# Substitutions in an antibody against a winged helix-turn-helix domain

An arginine projected from one helix of the target, flanked by threonines, a lysine and a partly acidic loop. This site belonged to a winged helix-turn-helix domain-containing protein from a Poribacteria bacterium, and the binder was an antibody Fv. All structures and binding outcomes here were predicted by computation, and none came from an experiment.

Target sequence: MEVQMLDSIGSVAGVIWRYLENNNEATLTKLTRELGETERTVLMGVGWLAREGKLDFERRKQGTYITLKTQHSNAEVA

Starting design: VH: QVQLVQSGAEVKKPGSSVKVSCKASGGTFSRAVISWVRQAPGQGLEWMGGIDVESGETNYAQKFQGRVTITADESTSTAYMELSSLRSEDTAVYYCARFDVDLQALAFWGQGTLVTVSS VL: DIVMTQSPDSLAVSLGERATINCKSSQSFPNKRRQLRRLAWYQQKPGQPPKLLIYWASTRASGVPDRFSGSGSGTDFTLTISSLQAEDVAVYYCQQSDGLRLTFGQGTKVEIK

The predicted pose of the binder on its target:
């Protein structure tokens, strides 16, 4: 039961990572809207990837964008 | 609580344009996802398009592509829908509604705006 | 384009009896974790905007009576009113979402027999 929470977060983090790899960038609203996950779940996955050092956050005139950091020799977050 | 208040009824001639406003209160507008839905007399609901306010991204139903423009003004917490080249078939009640991304559904609706197109 | 088809178009049911409305999608929504159940039901009474009843195929919105229930996934969905009340006379719509894009069914009018 406790292990299912960690697997779920890792799974959502992997989905977010793959989305950003294929779409280059997204706001939190777009991730939540597109992935069909609750905002709470998406935030946990973003937090996981941020802790792993995988993300950049860029404040723009309209919105805050989340991107993958460029050129890291890392295994896929899962 | 989120509330959506729309502009008043309009009477328009064929070939003209209409711009309906939707003022939001009681929520964070910068994160809003707003849809526009119309309903012709005696007919069903028809999705026209929507806007993600955070990014400005829009998506339109194919039927309205090229005639509809949806915008948002964060400074006034107001979304707009403009429909051009009006025809009598465009006579309808136009609703704005806020899409709740967690519910994946239109949780809050404006009161509707009647637009009548007649010569 | 996705088409949502409701059946029946209209339905007459005696007070206290069960009303069943079906909604069918022309396509399944593959490749999203919760996409198979991204279906909502709305109730609309004359002169009013629609009101959200059910989201995620089966979850009742706040304040919606227990007699309303939803079921299904993929392409086939059902709204059930277990014991029809006079105030349930309305038109009911299903709606599926895919990102910003939404699609409504044509509606089902429910009346008292």
């Amino acid at each position: 039961m406790e292990v299912q929470m960690l697997d779920s977060i890792g799974s959502v983090a992997g989905v977010i990572w793959r989305y950003l790899e294929n779409n280059n960038e997204a706001t939190l609203t777009k991730l939540t809207r597109e992935l069909g996950e609750t905002e709470r779940t998406v935030l946990m996955g973003v937090g996981w990837l941020a802790r792993e050092g995988k993300l950049d956050f860029e404040r723009r005139k309209q919105g805050t964008y989340i991107t993958l950091k460029t050129q890291h020799s890392n295994a896929e977050v899962a | 609580q989120v509330q959506l208040v729309q502009s008043g009824a309009e009477v328009k001639k064929p070939g003209s344009s209409v711009k309906v406003s939707c003022k939001a209160s009681g929520g964070t507008f910068s994160r809003a996802v707003i849809s526009w839905v119309r309903q012709a007399p005696g007919q069903g609901l028809e999705w026209m398009g929507g806007i993600d306010v955070e990014s400005g991204e829009t998506n339109y139903a194919q039927k309205f592509q090229g005639r509809v423009t949806i915008t948002a003004d964060e400074s006034t917490s107001t979304a707009y829908m403009e429909l051009s080249s009006l025809r009598s078939e465009d006579t309808a009640v136009y609703y704005c509604a806020r899409f709740d991304v967690d519910l994946q559904a239109l949780a809050f609706w404006g009161q509707g705006t009647l637009v009548t197109v007649s010569s | 384009d996705i088409v949502m088809t409701q059946s029946p178009d209209s339905l007459a049911v005696s007070l206290g009896e069960r009303a069943t409305i079906n909604c069918k999608s022309s396509q399944s929504f593959p490749n999203k974790r919760r996409q198979l159940r991204r279906l909502a039901w709305y109730q609309q009474k004359p002169g009013q905007p629609p009101k959200l009843l059910i989201y995620w195929a089966s979850t009742r919105a706040s304040g919606v009576p227990d007699r309303f229930s939803g079921s299904g996934s993929g392409t086939d969905f059902t709204l059930t009113i277990s014991s029809l009340q006079a105030e349930d006379v309305a038109v009911y719509y299903c709606q599926q979402s895919d990102g910003l894009r939404l699609t409504f069914g044509q509606g089902t009018k429910v009346e008292i027999k």

The prefixes H: and L: mark the antibody's heavy and light chains, each numbered sequentially; unprefixed residues belong to the target. Initially, that arginine, Arg33, formed salt bridges with H:Asp52 and H:Glu57 and lay against H:Val101 and L:Leu100. Each candidate was built from, and compared with, the best design so far, called the reference.

## H:Arg31Lys, L:Arg33Tyr and L:Leu100Met

This candidate was expected to reduce affinity. H:Arg31 in CDR-H1 had paired with Glu39, and L:Arg33 in CDR-L1 with Glu37. Tyrosine cannot form a salt bridge, which may have mattered, but no reliable pose emerged to show the new contacts.

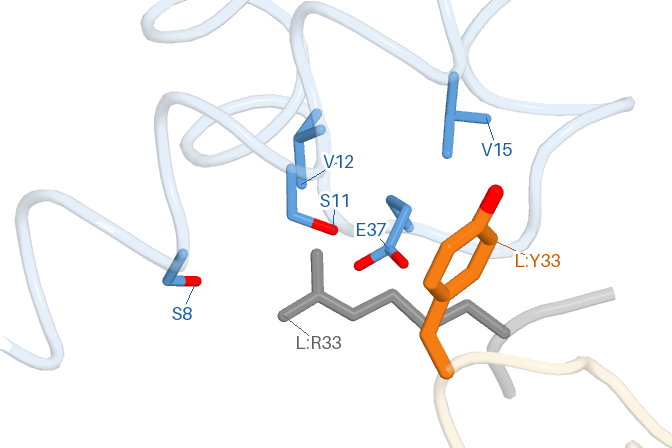
L:Arg33Tyr is overlaid on the earlier pose near Val12 and Glu37, with the old side chain gray, the new orange and target residues blue. In every panel, a dashed line is a polar contact in that particular model; only those that persist from model to model count as bonds in the text.

## H:Ser55Asn and H:Leu103Ile

The pair was expected to enhance affinity and became the reference. In CDR-H2, H:Ser55 had grazed Thr27, Gln62 and Tyr65; the longer asparagine also brushed Lys30 and Arg33. H:103 in CDR-H3 held no stable contact before or after. Such faint changes did not explain the gain.

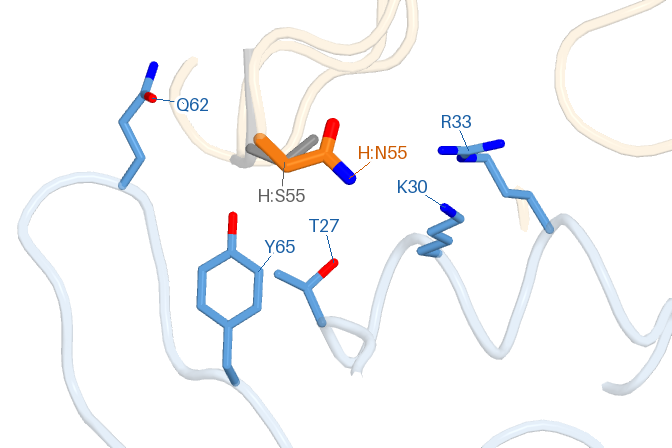
H:Ser55Asn is shown with Thr27, Lys30, Arg33, Gln62 and Tyr65.

## H:Glu54Ser, H:Gly56His and L:Arg37Asn

An expected enhancement of affinity carried these substitutions forward. H:Ser54 kept the glutamate's hydrogen bond to Thr27 but lost the one to Thr29. H:His56 bonded to Gln62, which glycine had only skimmed, while L:Asn37 gave up marginal contacts. Nearby, L:Asn31 gained hydrogen bonds to Leu35, Gly36 and Glu37. These additions may have outweighed the losses.

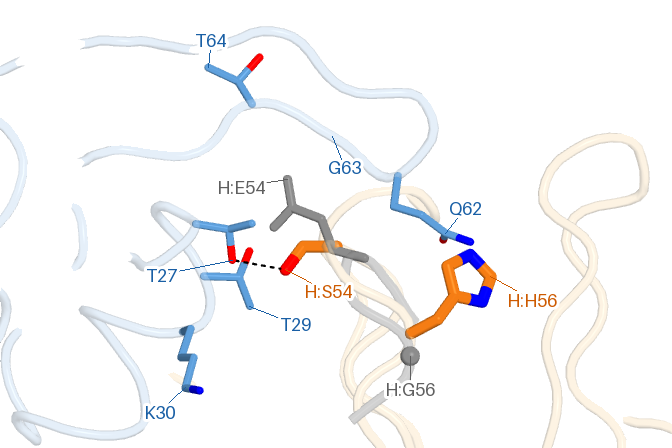
H:Glu54Ser and H:Gly56His appear with Thr27, Thr29 and Gln62.

## H:Val101Ile, L:Arg34Tyr and L:Gly99Lys

Affinity was expected to fall sharply, and the complex could not be modelled with confidence. H:Val101 had nestled against Thr32 and Arg33, and L:Arg34 had bonded to the Gly36 backbone. Crowding at H:101, losing a positive charge near Glu37, or adding one at L:99 beside Arg33 could each have contributed.

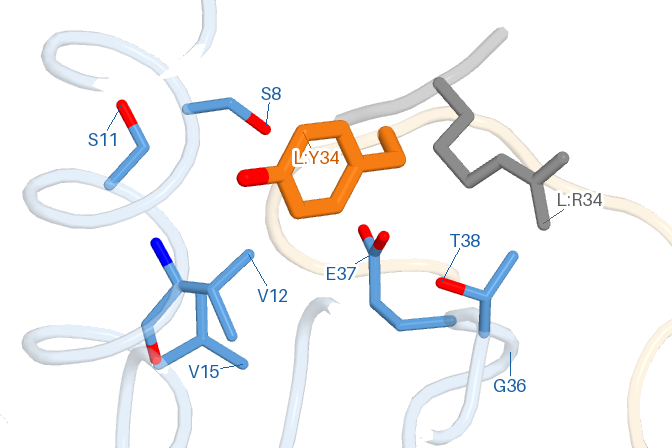
L:Arg34Tyr is drawn with Gly36, Glu37 and Thr38.

## H:Ser54Glu and H:Asn55Asp

These substitutions were expected to enhance affinity, giving a new reference. The restored H:Glu54 hydrogen-bonded to both the side chain and backbone of Thr29, and its own backbone bonded to Gly63. H:Asp55 exchanged the asparagine's contact with Tyr65 for a salt bridge to Arg33. Carboxylates plausibly suited this patch of hydrogen-bond donors and positive charge.

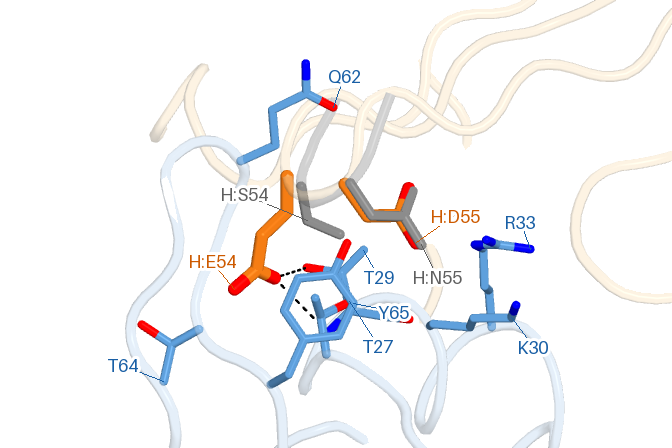
H:Ser54Glu and H:Asn55Asp are shown with Thr27, Thr29, Arg33 and Tyr65.

## L:Asp98Ala, L:Gly99Ser and L:Leu100Trp

A large reduction in affinity was expected from this CDR-L3 candidate. L:98 and L:99 lost their light contacts with the helix. Tryptophan rested on Arg33 as leucine had, but the salt bridge from H:Asp55 disappeared, perhaps because the bulkier ring disturbed the arginine's surroundings.

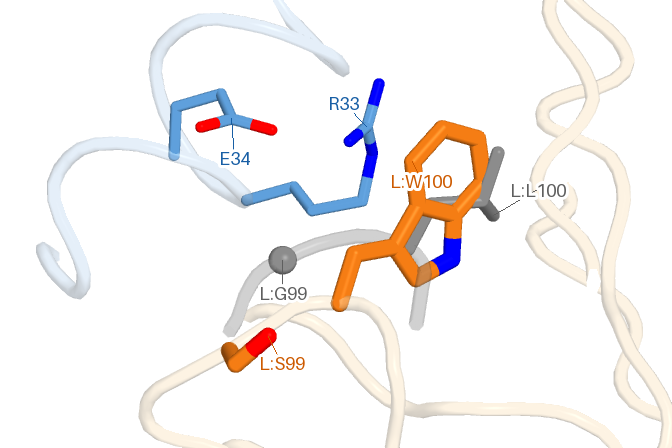
L:Leu100Trp and L:Gly99Ser appear beside Arg33 and Glu34.

## H:Asp102Asn and L:Asn31Trp

Together, these were expected to reduce affinity. H:Asn102 retained the aspartate's hydrogen bond to the Glu39 backbone but lost contact with Thr38. L:Trp31 made no lasting contact where asparagine had bonded to Leu35, Gly36 and Glu37. An indole may have fitted that loop poorly, though neither substitution was tested alone.

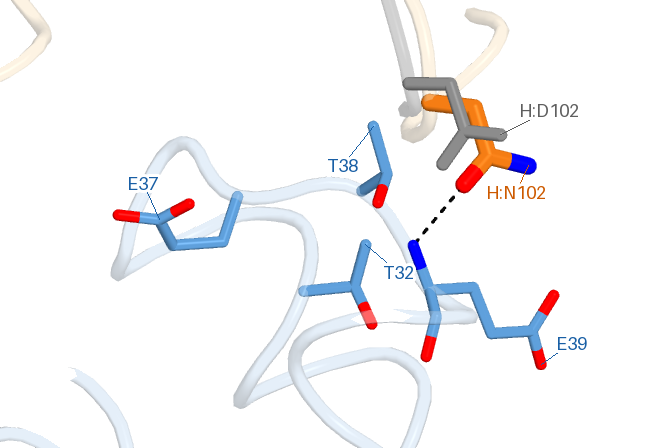
H:Asp102Asn is drawn with Thr38 and Glu39.

## H:Asp52Gly, L:Gly99Glu and L:Leu100Gly

The candidate was expected to reduce affinity greatly. Glycines removed both the H:Asp52 salt bridge to Arg33 and the leucine's packing against it, and the H:Asp55 bridge vanished too. L:Glu99 only grazed Arg33 and Glu34, suggesting that a nearby negative charge could not replace a well-placed one.

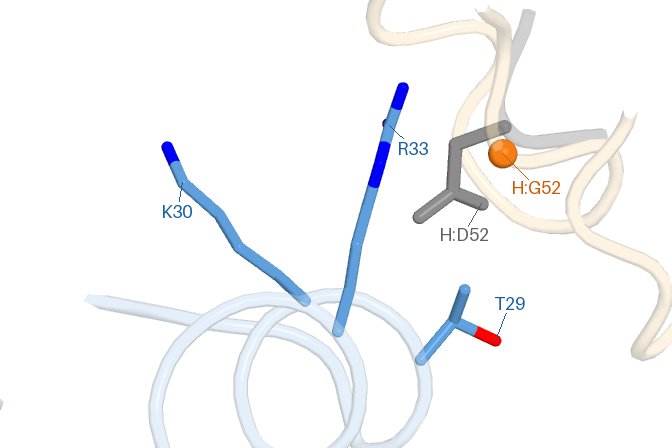
H:Asp52Gly is shown with Thr29, Lys30 and Arg33.

## H:Arg31Asn, H:Asp55Glu and H:Asp102Gly

Here the expected loss of affinity was large, with no dependable pose. H:Arg31 and H:Asp102 had both engaged Glu39, through a salt bridge and a bond to its backbone respectively. Their replacements probably weakened that attachment, while the longer H:Glu55 might have met Arg33 less neatly.

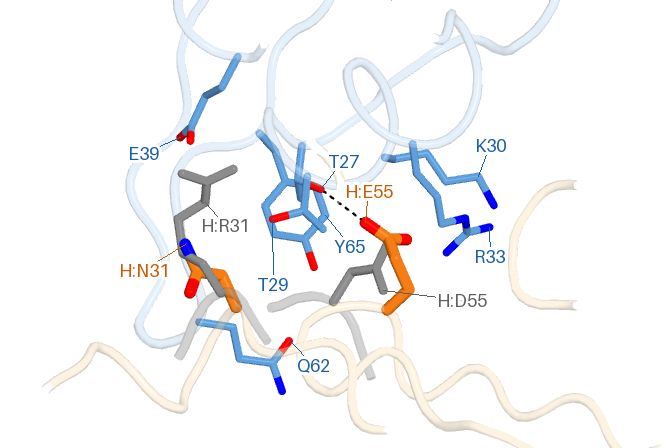
H:Asp55Glu and H:Arg31Asn appear with Thr29, Arg33 and Glu39.

## H:Asp52His, H:His56Ile and H:Val101Gln

This combination was expected to reduce affinity markedly. Its placement was uncertain, leaving only the old contacts as clues. Histidine removed a negative partner of Arg33, glutamine put a longer, polar group where valine had met Thr32 and Arg33, and isoleucine replaced the ring beside Gln62.

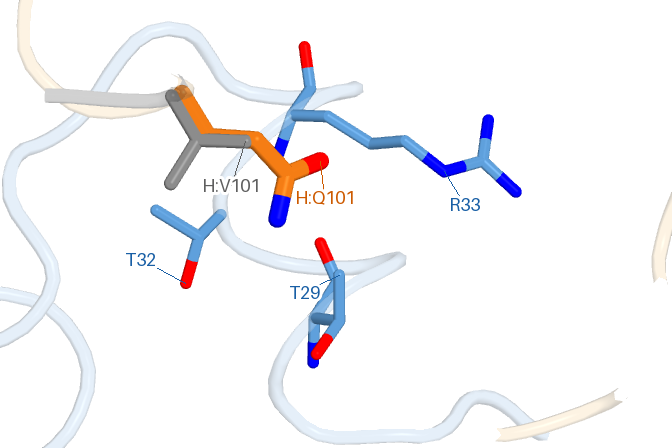
H:Val101Gln is overlaid on the earlier pose with Thr29, Thr32 and Arg33.

## H:His56Gly, H:Asp102Asn and L:Asn31Thr

Expected to enhance affinity, this candidate became the reference. H:Gly56 surrendered the contact with Gln62, but H:Val53 gained a backbone hydrogen bond there. H:Asn102 kept its bond to the Glu39 backbone without a negative charge near that glutamate. L:Thr31 traded hydrogen bonds for packing against Gly36, and L:Arg34 gained a salt bridge to Glu37. Since H:Asp102Asn had also accompanied L:Asn31Trp, tryptophan looked the likelier liability earlier, although H:56 differed too.

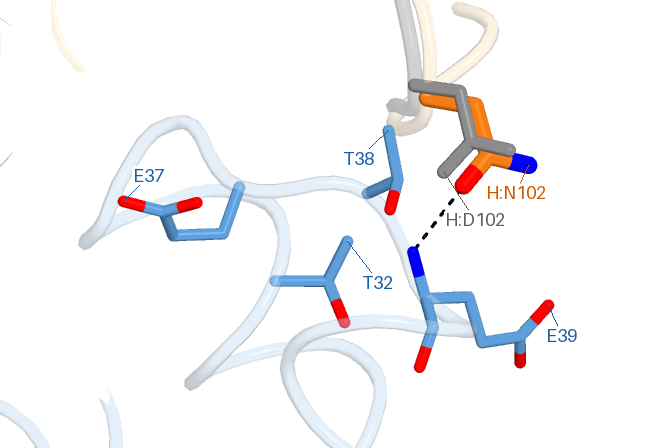
H:Asp102Asn is shown beside Thr32, Thr38 and Glu39.

## H:Asn102Arg and L:Arg34Ser

The pair was expected to reduce affinity substantially. H:Arg102 lay against Glu39 without forming a salt bridge and lost the hydrogen bond to its backbone. L:Ser34 kept neither the bond to Gly36 nor the bridge to Glu37. Moving positive charge between loops apparently did not preserve its value.

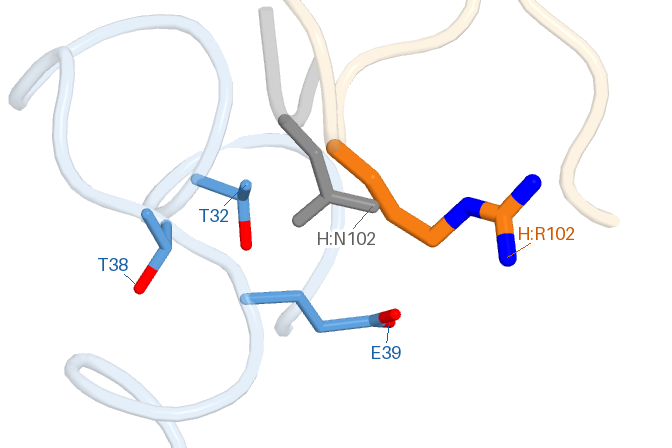
H:Asn102Arg appears with Thr32, Thr38 and Glu39.

## H:Arg31Lys, H:Val53Pro and H:Gln104Pro

A steep reduction in affinity was expected. Though still positive, H:Lys31 lost the arginine's contacts with Leu28 and Glu39. H:Pro53 lost the bond to Gln62, and H:Pro104 the glutamine's bond to the Thr32 backbone. Proline lacks an amide hydrogen and restricts loop shape, which may have compounded the damage.

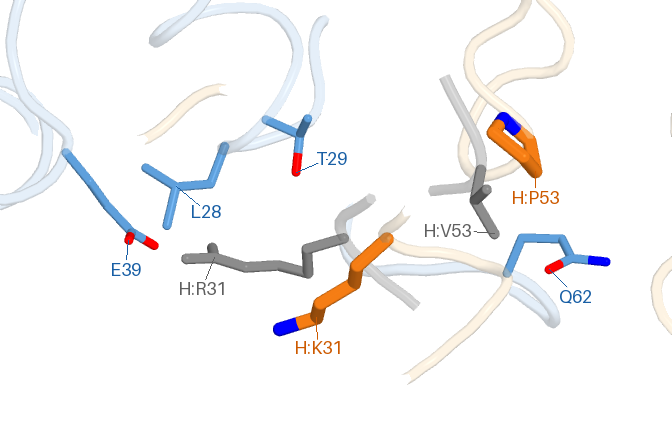
H:Arg31Lys and H:Val53Pro are drawn with Leu28, Glu39 and Gln62.

## H:Arg31His, H:Val101Leu and L:Arg38Asp

These substitutions were expected to reduce affinity considerably. H:His31 abandoned Leu28 and Glu39, and L:Asp38 lost the arginine's hydrogen bonds to the backbone of Arg33 and Glu34. H:Leu101 kept the valine's contacts and added Thr29, so the missing arginines seemed the likelier cause.

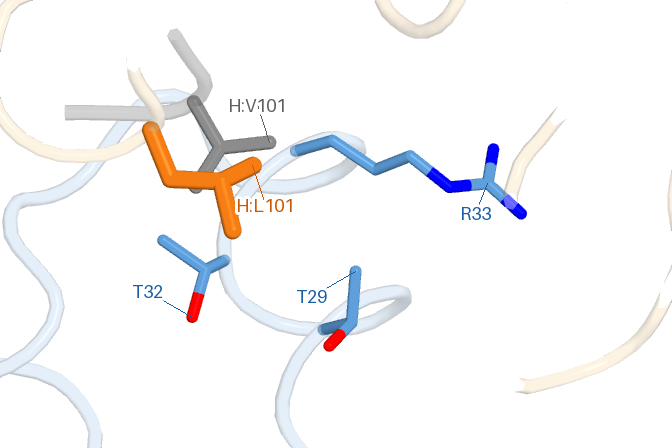
H:Val101Leu is shown against Thr29, Thr32 and Arg33.

## H:Asp52Trp and H:Val101Glu

Affinity was expected to drop heavily, and no trustworthy pose was found. Both original residues had touched Arg33. Tryptophan replaced a compact salt-bridge partner with neutral bulk, while glutamate put charge at a nonpolar contact; either could have disrupted the fit.

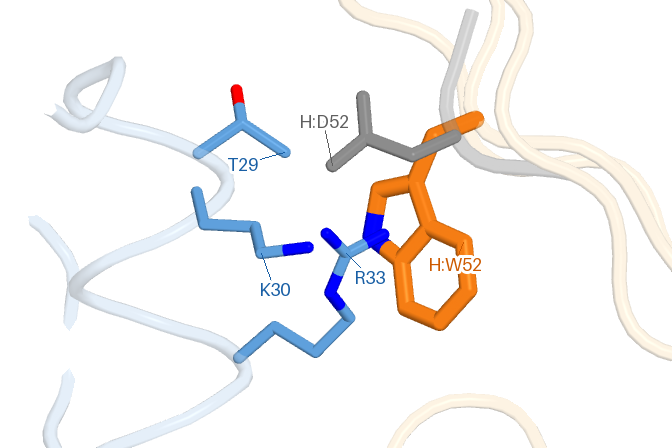
H:Asp52Trp appears with Thr29, Lys30 and Arg33.

## The resulting design

The best design was the reference produced by H:His56Gly, H:Asp102Asn and L:Asn31Thr. Its interface was confidently modelled, and it was expected to enhance affinity greatly over the start. Its net changes were H:Ser55Asp, H:Asp102Asn, H:Leu103Ile, L:Asn31Thr and L:Arg37Asn.

Final design: VH: QVQLVQSGAEVKKPGSSVKVSCKASGGTFSRAVISWVRQAPGQGLEWMGGIDVEDGETNYAQKFQGRVTITADESTSTAYMELSSLRSEDTAVYYCARFDVNIQALAFWGQGTLVTVSS VL: DIVMTQSPDSLAVSLGERATINCKSSQSFPTKRRQLNRLAWYQQKPGQPPKLLIYWASTRASGVPDRFSGSGSGTDFTLTISSLQAEDVAVYYCQQSDGLRLTFGQGTKVEIK

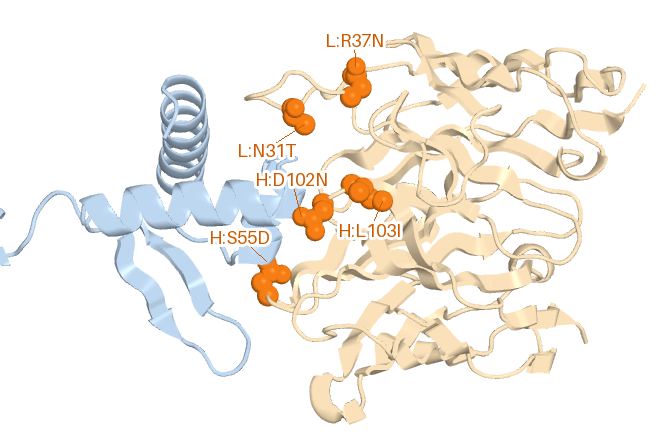
The final complex has the target in pale blue, the binder in pale orange and side chains differing from the start as orange spheres.

## What the predictions favored

The predictions favored surrounding Arg33 with carboxylates at H:52, H:55 and H:57, and with modest aliphatic side chains, H:Val101 and L:Leu100. H:Glu54 supplied hydrogen bonds to Thr29. The acidic loop suited arginines: H:Arg31 for Glu39, and L:Arg33 and L:Arg34 for Glu37. Exposed target backbone was met by L:Arg38, H:Gln104 and H:Asn102, while a small threonine at L:31 fitted against Gly36.

Because substitutions came in groups, individual effects remained inferences. The changes to avoid were those that accompanied predicted losses: removing the H:Asp52 carboxylate, replacing H:Val101 or these arginines (even H:Arg31 with lysine), inserting prolines at H:53 and H:104, and adding tryptophan beside Arg33 or the acidic loop.